Interviewer: The target is a dihydroneopterin aldolase from Campylobacterota, possibly just one domain of it: MRCTLRLQELTFYAIIGILPHEREVPQKVVIDIEIEYEYNQNSFIDYANVAKIVQDHIKMQKFELVEEALTSTATLLHKKFPQILSLSLTFVKPQILPNVRPSITCNLNFS

The starting binder is a nanobody: QVQLQESGGGLVQPGGSLRLSCAASGTTLSDFANGWYRQAPGKERELVASIRLRDKTDYAESVEGRFTISRDNVKNTLYLQMNSLKPEDTAMYYCRDYFSDSWGQGTQVTVSS

In silico complex, binder last:
């Protein structure tokens, strides 16, 4: 059975970006996660574990590029949960600019 | 089954050096991040050094310039080179693999004249 798991507005502080102040001061990040997966009785995805894995990974790695953060996170999630068929990850830096909320979305398929 | 085995601890005089090793099986250390932690008697376990993707490193302020974390991807082993050791470095040292959320059993470092 094909199911979709959605985690919206996962919010935390992390070191992300290439600017000098970004390397020193954690900034607010907002992550949206959408996972399509194959469900069976012995294979499910715990959404609390997904949230913890994503948050801990991004906080630990201190990525410079958002695209690298998203690609690395997708690889990690697929390795932890091989039943994942596809991922949509959106990364928002809501406080980096005064009048715009920049975001990047990456979509990955694991046929 | 994930196993992390530390070695290389011991008794050393102030100003001396030690190299700790953490051999891993059941996990690949280079995939994500690894760290060395230490715990002195009566204190909380603290992060000493970490190594991240592309071998980027971070150090606690108390050890920066004296300790060096590294890993050998062929041997699947994490290292901590400890130079200019001080009595306050005395602790049980633990390695951690963040991917598997696993800890080693620890190796004792004692810095004493």

How does it sit?

Designer: Its CDR loops lie across two target helices and the loop between them. In CDR1, Asp31 forms a salt bridge with the target's Lys79, Phe32 rests against His57 and Leu76, and Ala33 meets Met60. In CDR2, Arg52 and Leu53 hydrogen-bond to the target's Gln61, while Arg54, Lys56 and Asp58 pair with its Glu68, Glu64 and Lys62. In CDR3, Tyr98 touches the target's Met60, and Phe99 lies against its Leu76, Lys79 and Lys80.

Numbering runs sequentially along each chain, with no antibody scheme. All structures and outcomes here come from computation, and none from an assay. Each mutant is compared with the parent sequence, the best design so far.

Interviewer: Briefly: D31S/R52H/F99L and binding?

Designer: Predicted to impair it greatly. The mutant has no reliable placement on the target. Serine gives up the salt bridge to the target's Lys79, histidine shortens the side chain lying along Gln61 and Lys62, and leuc­ine removes the ring beside Leu76. Any of these could matter.

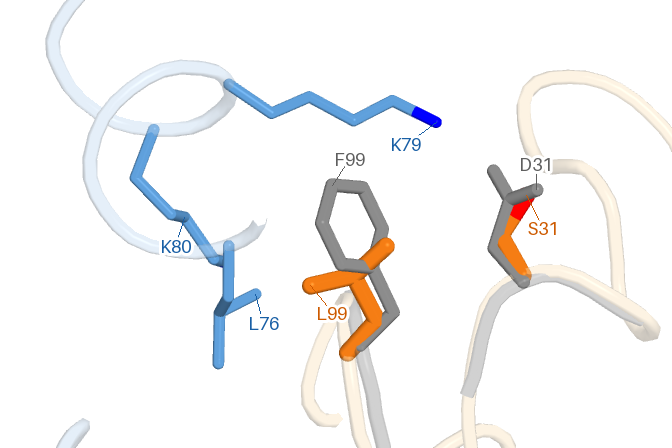
F99L and D31S overlaid on the parent's pose near Leu76, Lys79 and Lys80, with old side chains gray, new ones orange and target residues blue. In every panel, a dashed line is a polar contact in that particular model; a bond that most other predictions lack is treated as absent in the text.

Interviewer: Does F32Y/L53I make the binder stick better?

Designer: No, predicted binding is worse, and the pose is uncertain. Tyrosine adds a hydroxyl to the ring beside the target's His57 and Leu76. Isoleucine branches closer to the backbone than leucine, which may fit less well against the target's Gln61 and Phe63.

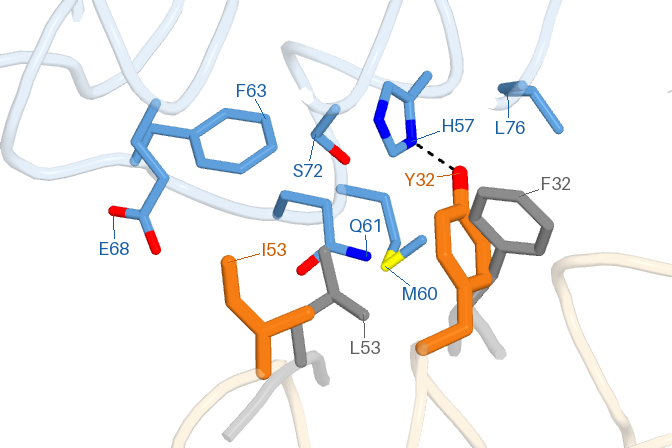
F32Y and L53I with target residues including His57, Gln61, Phe63 and Leu76.

Interviewer: Does binding get worse or better with F32Y/L53I/K56R?

Designer: Worse, the prediction says, again without a trustworthy pose. Arginine keeps the positive charge that Lys56 offers the target's Glu64, but adding it does not rescue the other two substitutions.

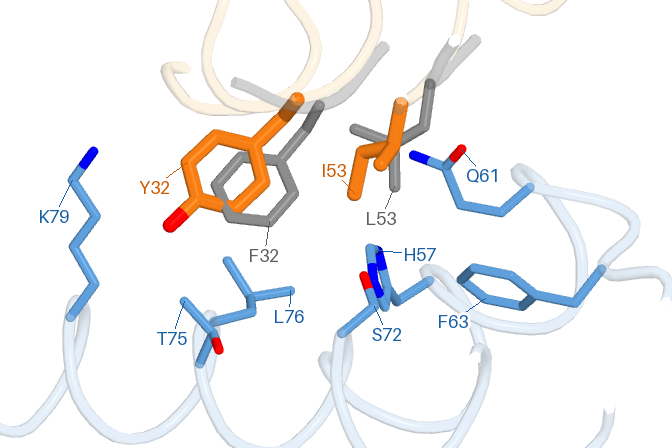
L53I and F32Y with target residues including His57, Gln61, Phe63 and Leu76.

Interviewer: Could D31F/S100Y give the binder a tighter hold?

Designer: No, a looser hold is expected, with no dependable binding position. Phenylalanine cannot replace the charge pairing of Asp31 with the target's Lys79. Tyrosine adds bulk where Ser100 only grazes the target's Lys80, perhaps more than that edge accepts.

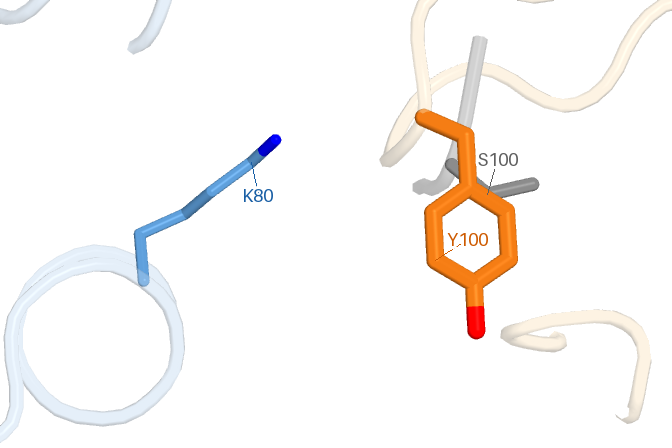
S100Y beside the target's Lys80.

Interviewer: Does R52H/L53T/F99Y hold on more tightly?

Designer: Seemingly not; its modelled grip loosens sharply, and its placement is unresolved. Two CDR2 side chains against the target's Gln61 shrink, with threonine also offering Phe63 less nonpolar surface. Meanwhile, the CDR3 ring beside the target's Leu76 gains a hydroxyl. Their effects cannot be separated.

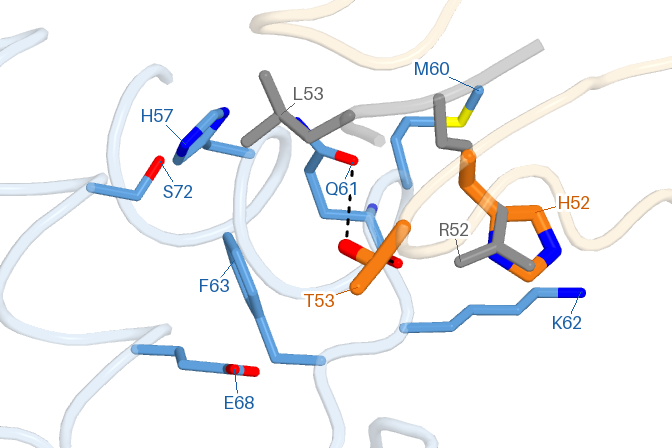
R52H and L53T with target residues including Gln61, Lys62 and Phe63.

Interviewer: Thinking about K56R/Y98F/F99N. Worth it?

Designer: Probably not; binding is predicted to fall a long way, and no convincing pose emerges. The first two substitutions keep a charge for the target's Glu64 and a ring for its Met60. I suspect F99N most, since a small polar amide is a poor substitute for a ring covering the target's Leu76 and the carbon chains of Lys79 and Lys80.

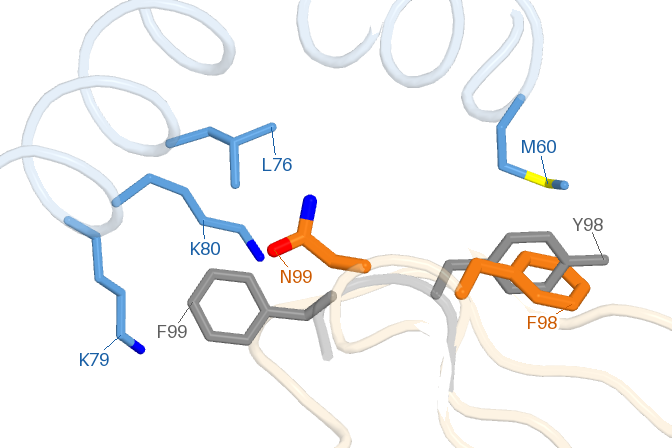
F99N and Y98F overlaid on the parent's pose near Met60, Leu76, Lys79 and Lys80.

Interviewer: What does L53F/S100T do to binding?

Designer: No real effect is predicted. Phe53 keeps the backbone hydrogen bond to the target's Gln61 and the contact with Phe63, trading packing against Gln61 for packing against Glu68. Thr100 brushes the target's Lys80 just as serine does. There seems to be room for a ring at binder position 53, but the parent sequence stays.

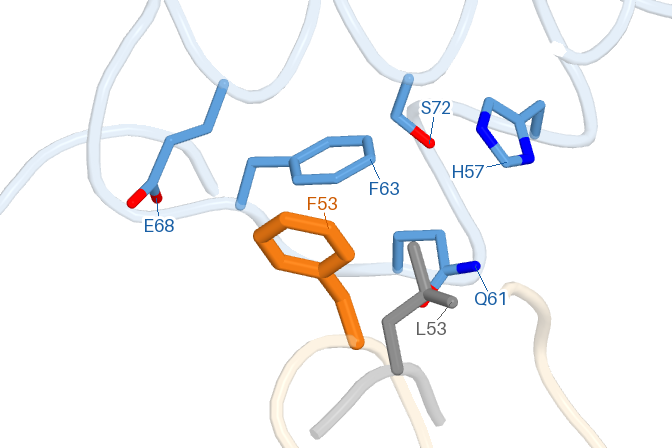
L53F with target residues including Gln61, Phe63 and Glu68.

Interviewer: In your view, does L53I/Y98F make it stick better?

Designer: No, computed binding is worse, and the pose is in doubt. Binder position 98 loses its hydroxyl but keeps the ring that meets the target's Met60. Every mutant with Ile53 so far falls behind, suggesting a poorer fit by the target's Gln61 and Phe63, though L53I never comes alone.

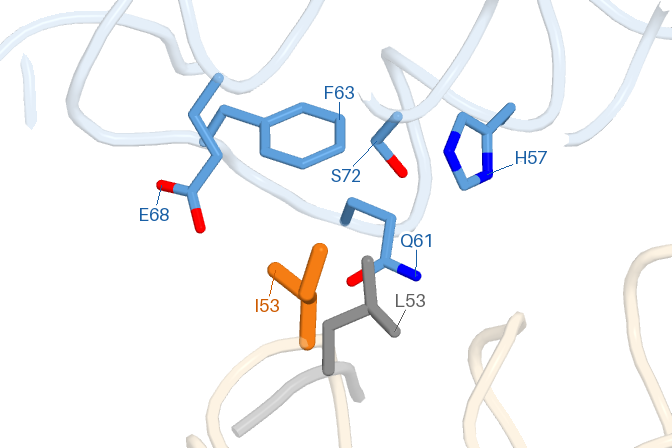
L53I with target residues including Gln61, Phe63 and Glu68.

Interviewer: Is binding worse or better with A33G/R52L?

Designer: Much better, according to the prediction. Gly33 gives up alanine's contact with the target's Met60. Leu52 now lies against Met60 and Gln61, losing arginine's hydrogen bond and its Lys62 contact, but also removing a positive charge near the target's Arg23.

Elsewhere, the binder's Phe32 gains a backbone hydrogen bond to Gln61 and contact with Thr75, although its Lys56 comes near Arg23. Glycine may let CDR1 settle closer, but neither substitution is isolated. This becomes the parent sequence.

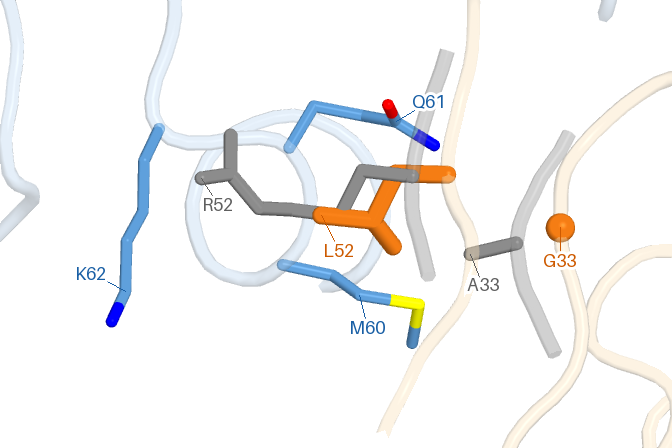
R52L and A33G with the target's Met60, Gln61 and Lys62.

Interviewer: Could L52R/L53Y/D101E tighten the hold?

Designer: Yes, a tighter hold is predicted. Tyr53 keeps leucine's contacts with the target's Gln61 and Phe63 and adds hydrogen bonds to Glu68 and the backbone of Glu64. That plausibly suits a site with both aromatic and polar partners.

Arg52 recovers its original contacts, including the proximity to Arg23, so leucine is not essential there. The binder's Lys56 leaves the target's Arg23 and Lys62 backbone to pair with Glu64 again. In CDR3, Glu101 loses aspartate's salt bridge to the target's Lys52 and only skims the surface. All three substitutions carry into the new parent sequence.

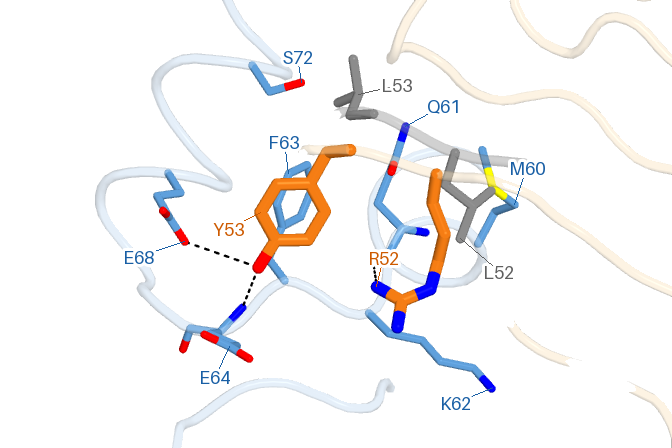
L53Y and L52R with target residues including Gln61, Lys62, Phe63, Glu64 and Glu68.

Interviewer: Does F32L/Y53I/Y98T grip more tightly?

Designer: Seemingly not; the computed grip is far weaker, with no settled pose. Three rings go at once: Phe32 from the target's His57, Thr75, Leu76 and Lys79, Tyr53 from Gln61 and Phe63, and Tyr98 from Met60. The smaller replacements probably cover too little surface.

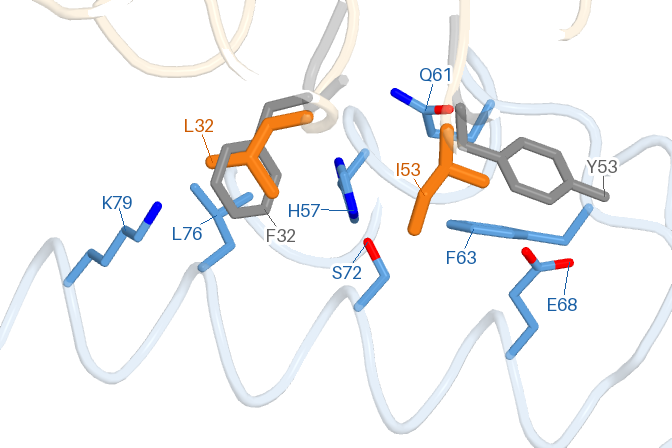
F32L and Y53I with target residues including His57, Phe63, Glu68 and Leu76.

Interviewer: And F32N/F99W/S100Y, worth it?

Designer: Probably not; a steep drop in binding is predicted, and the binder cannot be placed reliably. Phe32 and Phe99 both meet the target's Leu76 and Lys79. Asparagine makes the first small and polar, while tryptophan enlarges the second, next to a bulkier Tyr100. Lost packing and crowding are both possible.

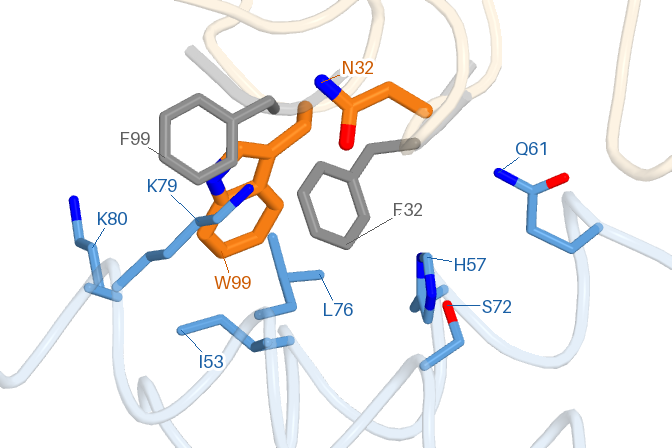
F32N and F99W with target residues including His57, Leu76, Lys79 and Lys80.

Interviewer: In short, Y53I/E101D and binding?

Designer: Predicted to impair it. Ile53 retains the contacts with the target's Gln61 and Phe63 but has no hydroxyl, and the hydrogen bonds to Glu64 and Glu68 disappear. Asp101 only brushes the target's Lys52, without restoring the salt bridge. The lost hydrogen bonds look the likelier cause.

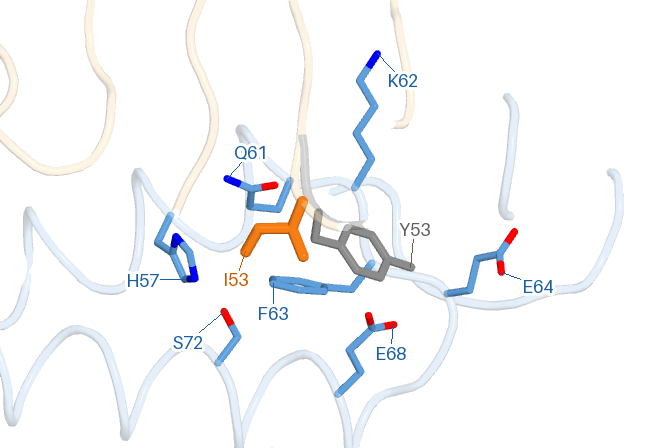
Y53I with target residues including Gln61, Phe63, Glu64 and Glu68.

Interviewer: Would Y53P/Y98F/F99L make the binder stick better?

Designer: No, predicted binding is far worse, with no credible pose. Proline constrains CDR2 and lacks both a backbone NH and tyrosine's hydroxyl, which could disrupt the hydrogen bonds around the target's Gln61 and Glu68. CDR3 also loses a hydroxyl from the residue meeting the target's Met60 and a ring beside its Leu76.

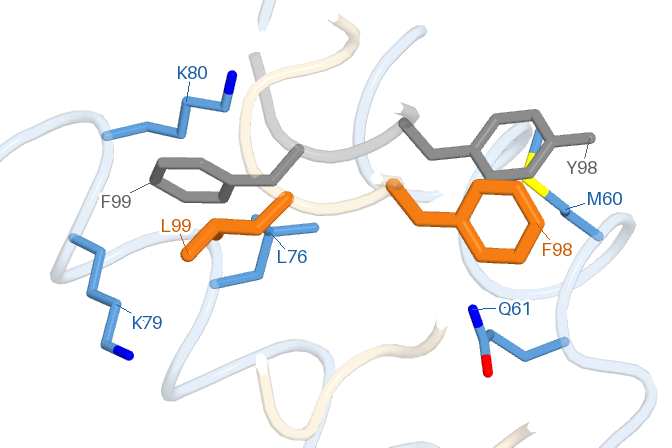
F99L and Y98F with target residues including Met60, Leu76, Lys79 and Lys80.

Interviewer: Worse or better with R52N/S100Y?

Designer: Much worse, as modelled. Asn52 still touches the target's Gln61 and hydrogen-bonds to its backbone, but no longer reaches Lys62. Tyr100 makes no lasting contact, while the binder's Glu101 gains a salt bridge to Lys80. These contacts don't explain so large a fall, especially as Leu52 also misses Lys62 in a mutant that fares well.

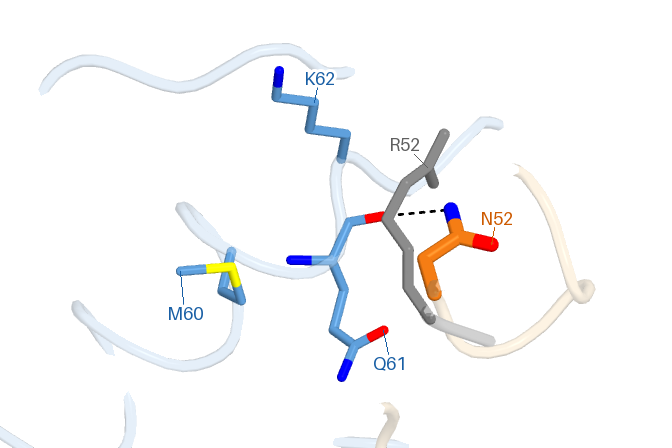
R52N with the target's Met60, Gln61 and Lys62.

Interviewer: Could F32R/Y53L/E101G give a tighter hold?

Designer: No, a far looser one is expected, and the pose is unclear. Arginine brings a positive charge to Phe32's site beside the target's Leu76 and Lys79, likely a poor match. Leu53 cannot make tyrosine's side-chain hydrogen bonds, and Gly101 removes a side chain with only glancing contacts.

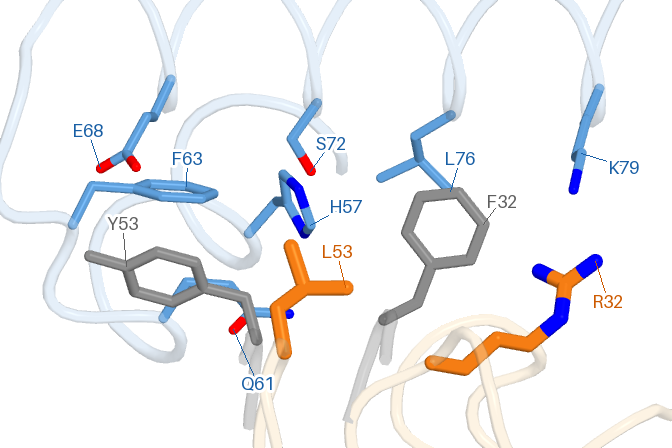
Y53L and F32R overlaid on the parent's pose near His57, Phe63, Glu68, Leu76 and Lys79.

Interviewer: Which design comes out best overall?

Designer: The one carrying A33G/L53Y/D101E relative to the start, with Arg52 restored. Its predicted binding is far better than the starting design's, though confidence in the modelled interface is only moderate.

Its sequence is: QVQLQESGGGLVQPGGSLRLSCAASGTTLSDFGNGWYRQAPGKERELVASIRYRDKTDYAESVEGRFTISRDNVKNTLYLQMNSLKPEDTAMYYCRDYFSESWGQGTQVTVSS

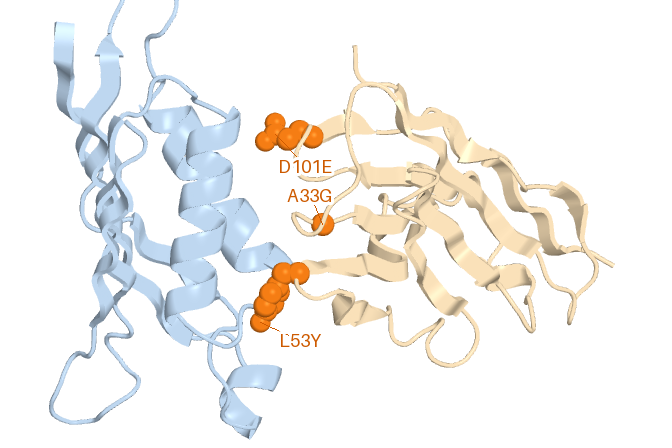
The final complex, with the target pale blue, the binder pale orange and side chains that differ from the start as orange spheres.

Interviewer: What does this target want from a binder?

Designer: The predictions favor phenylalanines at binder positions 32 and 99, covering the target's helical surface around Leu76 and Lys79, and Tyr98 against Met60. At binder position 53 they favor tyrosine, whose ring meets the target's Phe63 while its hydroxyl can reach polar partners around Glu64 and Glu68. Gly33 is present in both improved designs, and either arginine or leucine can serve at binder position 52.

The target's Gln61 anchors hydrogen bonds from the binder's Asp31, Phe32, Arg52 and Tyr53. Nearby, the binder's Arg54, Lys56 and Asp58 supply opposite charges to the target's Glu68, Glu64 and Lys62.

The predictions disfavor replacing Phe32, Tyr98 or Phe99, and putting histidine or asparagine at binder position 52, isoleucine, threonine or proline at 53, or tyrosine at 100. Every mutant combines substitutions, so these preferences remain inferences from groups of changes.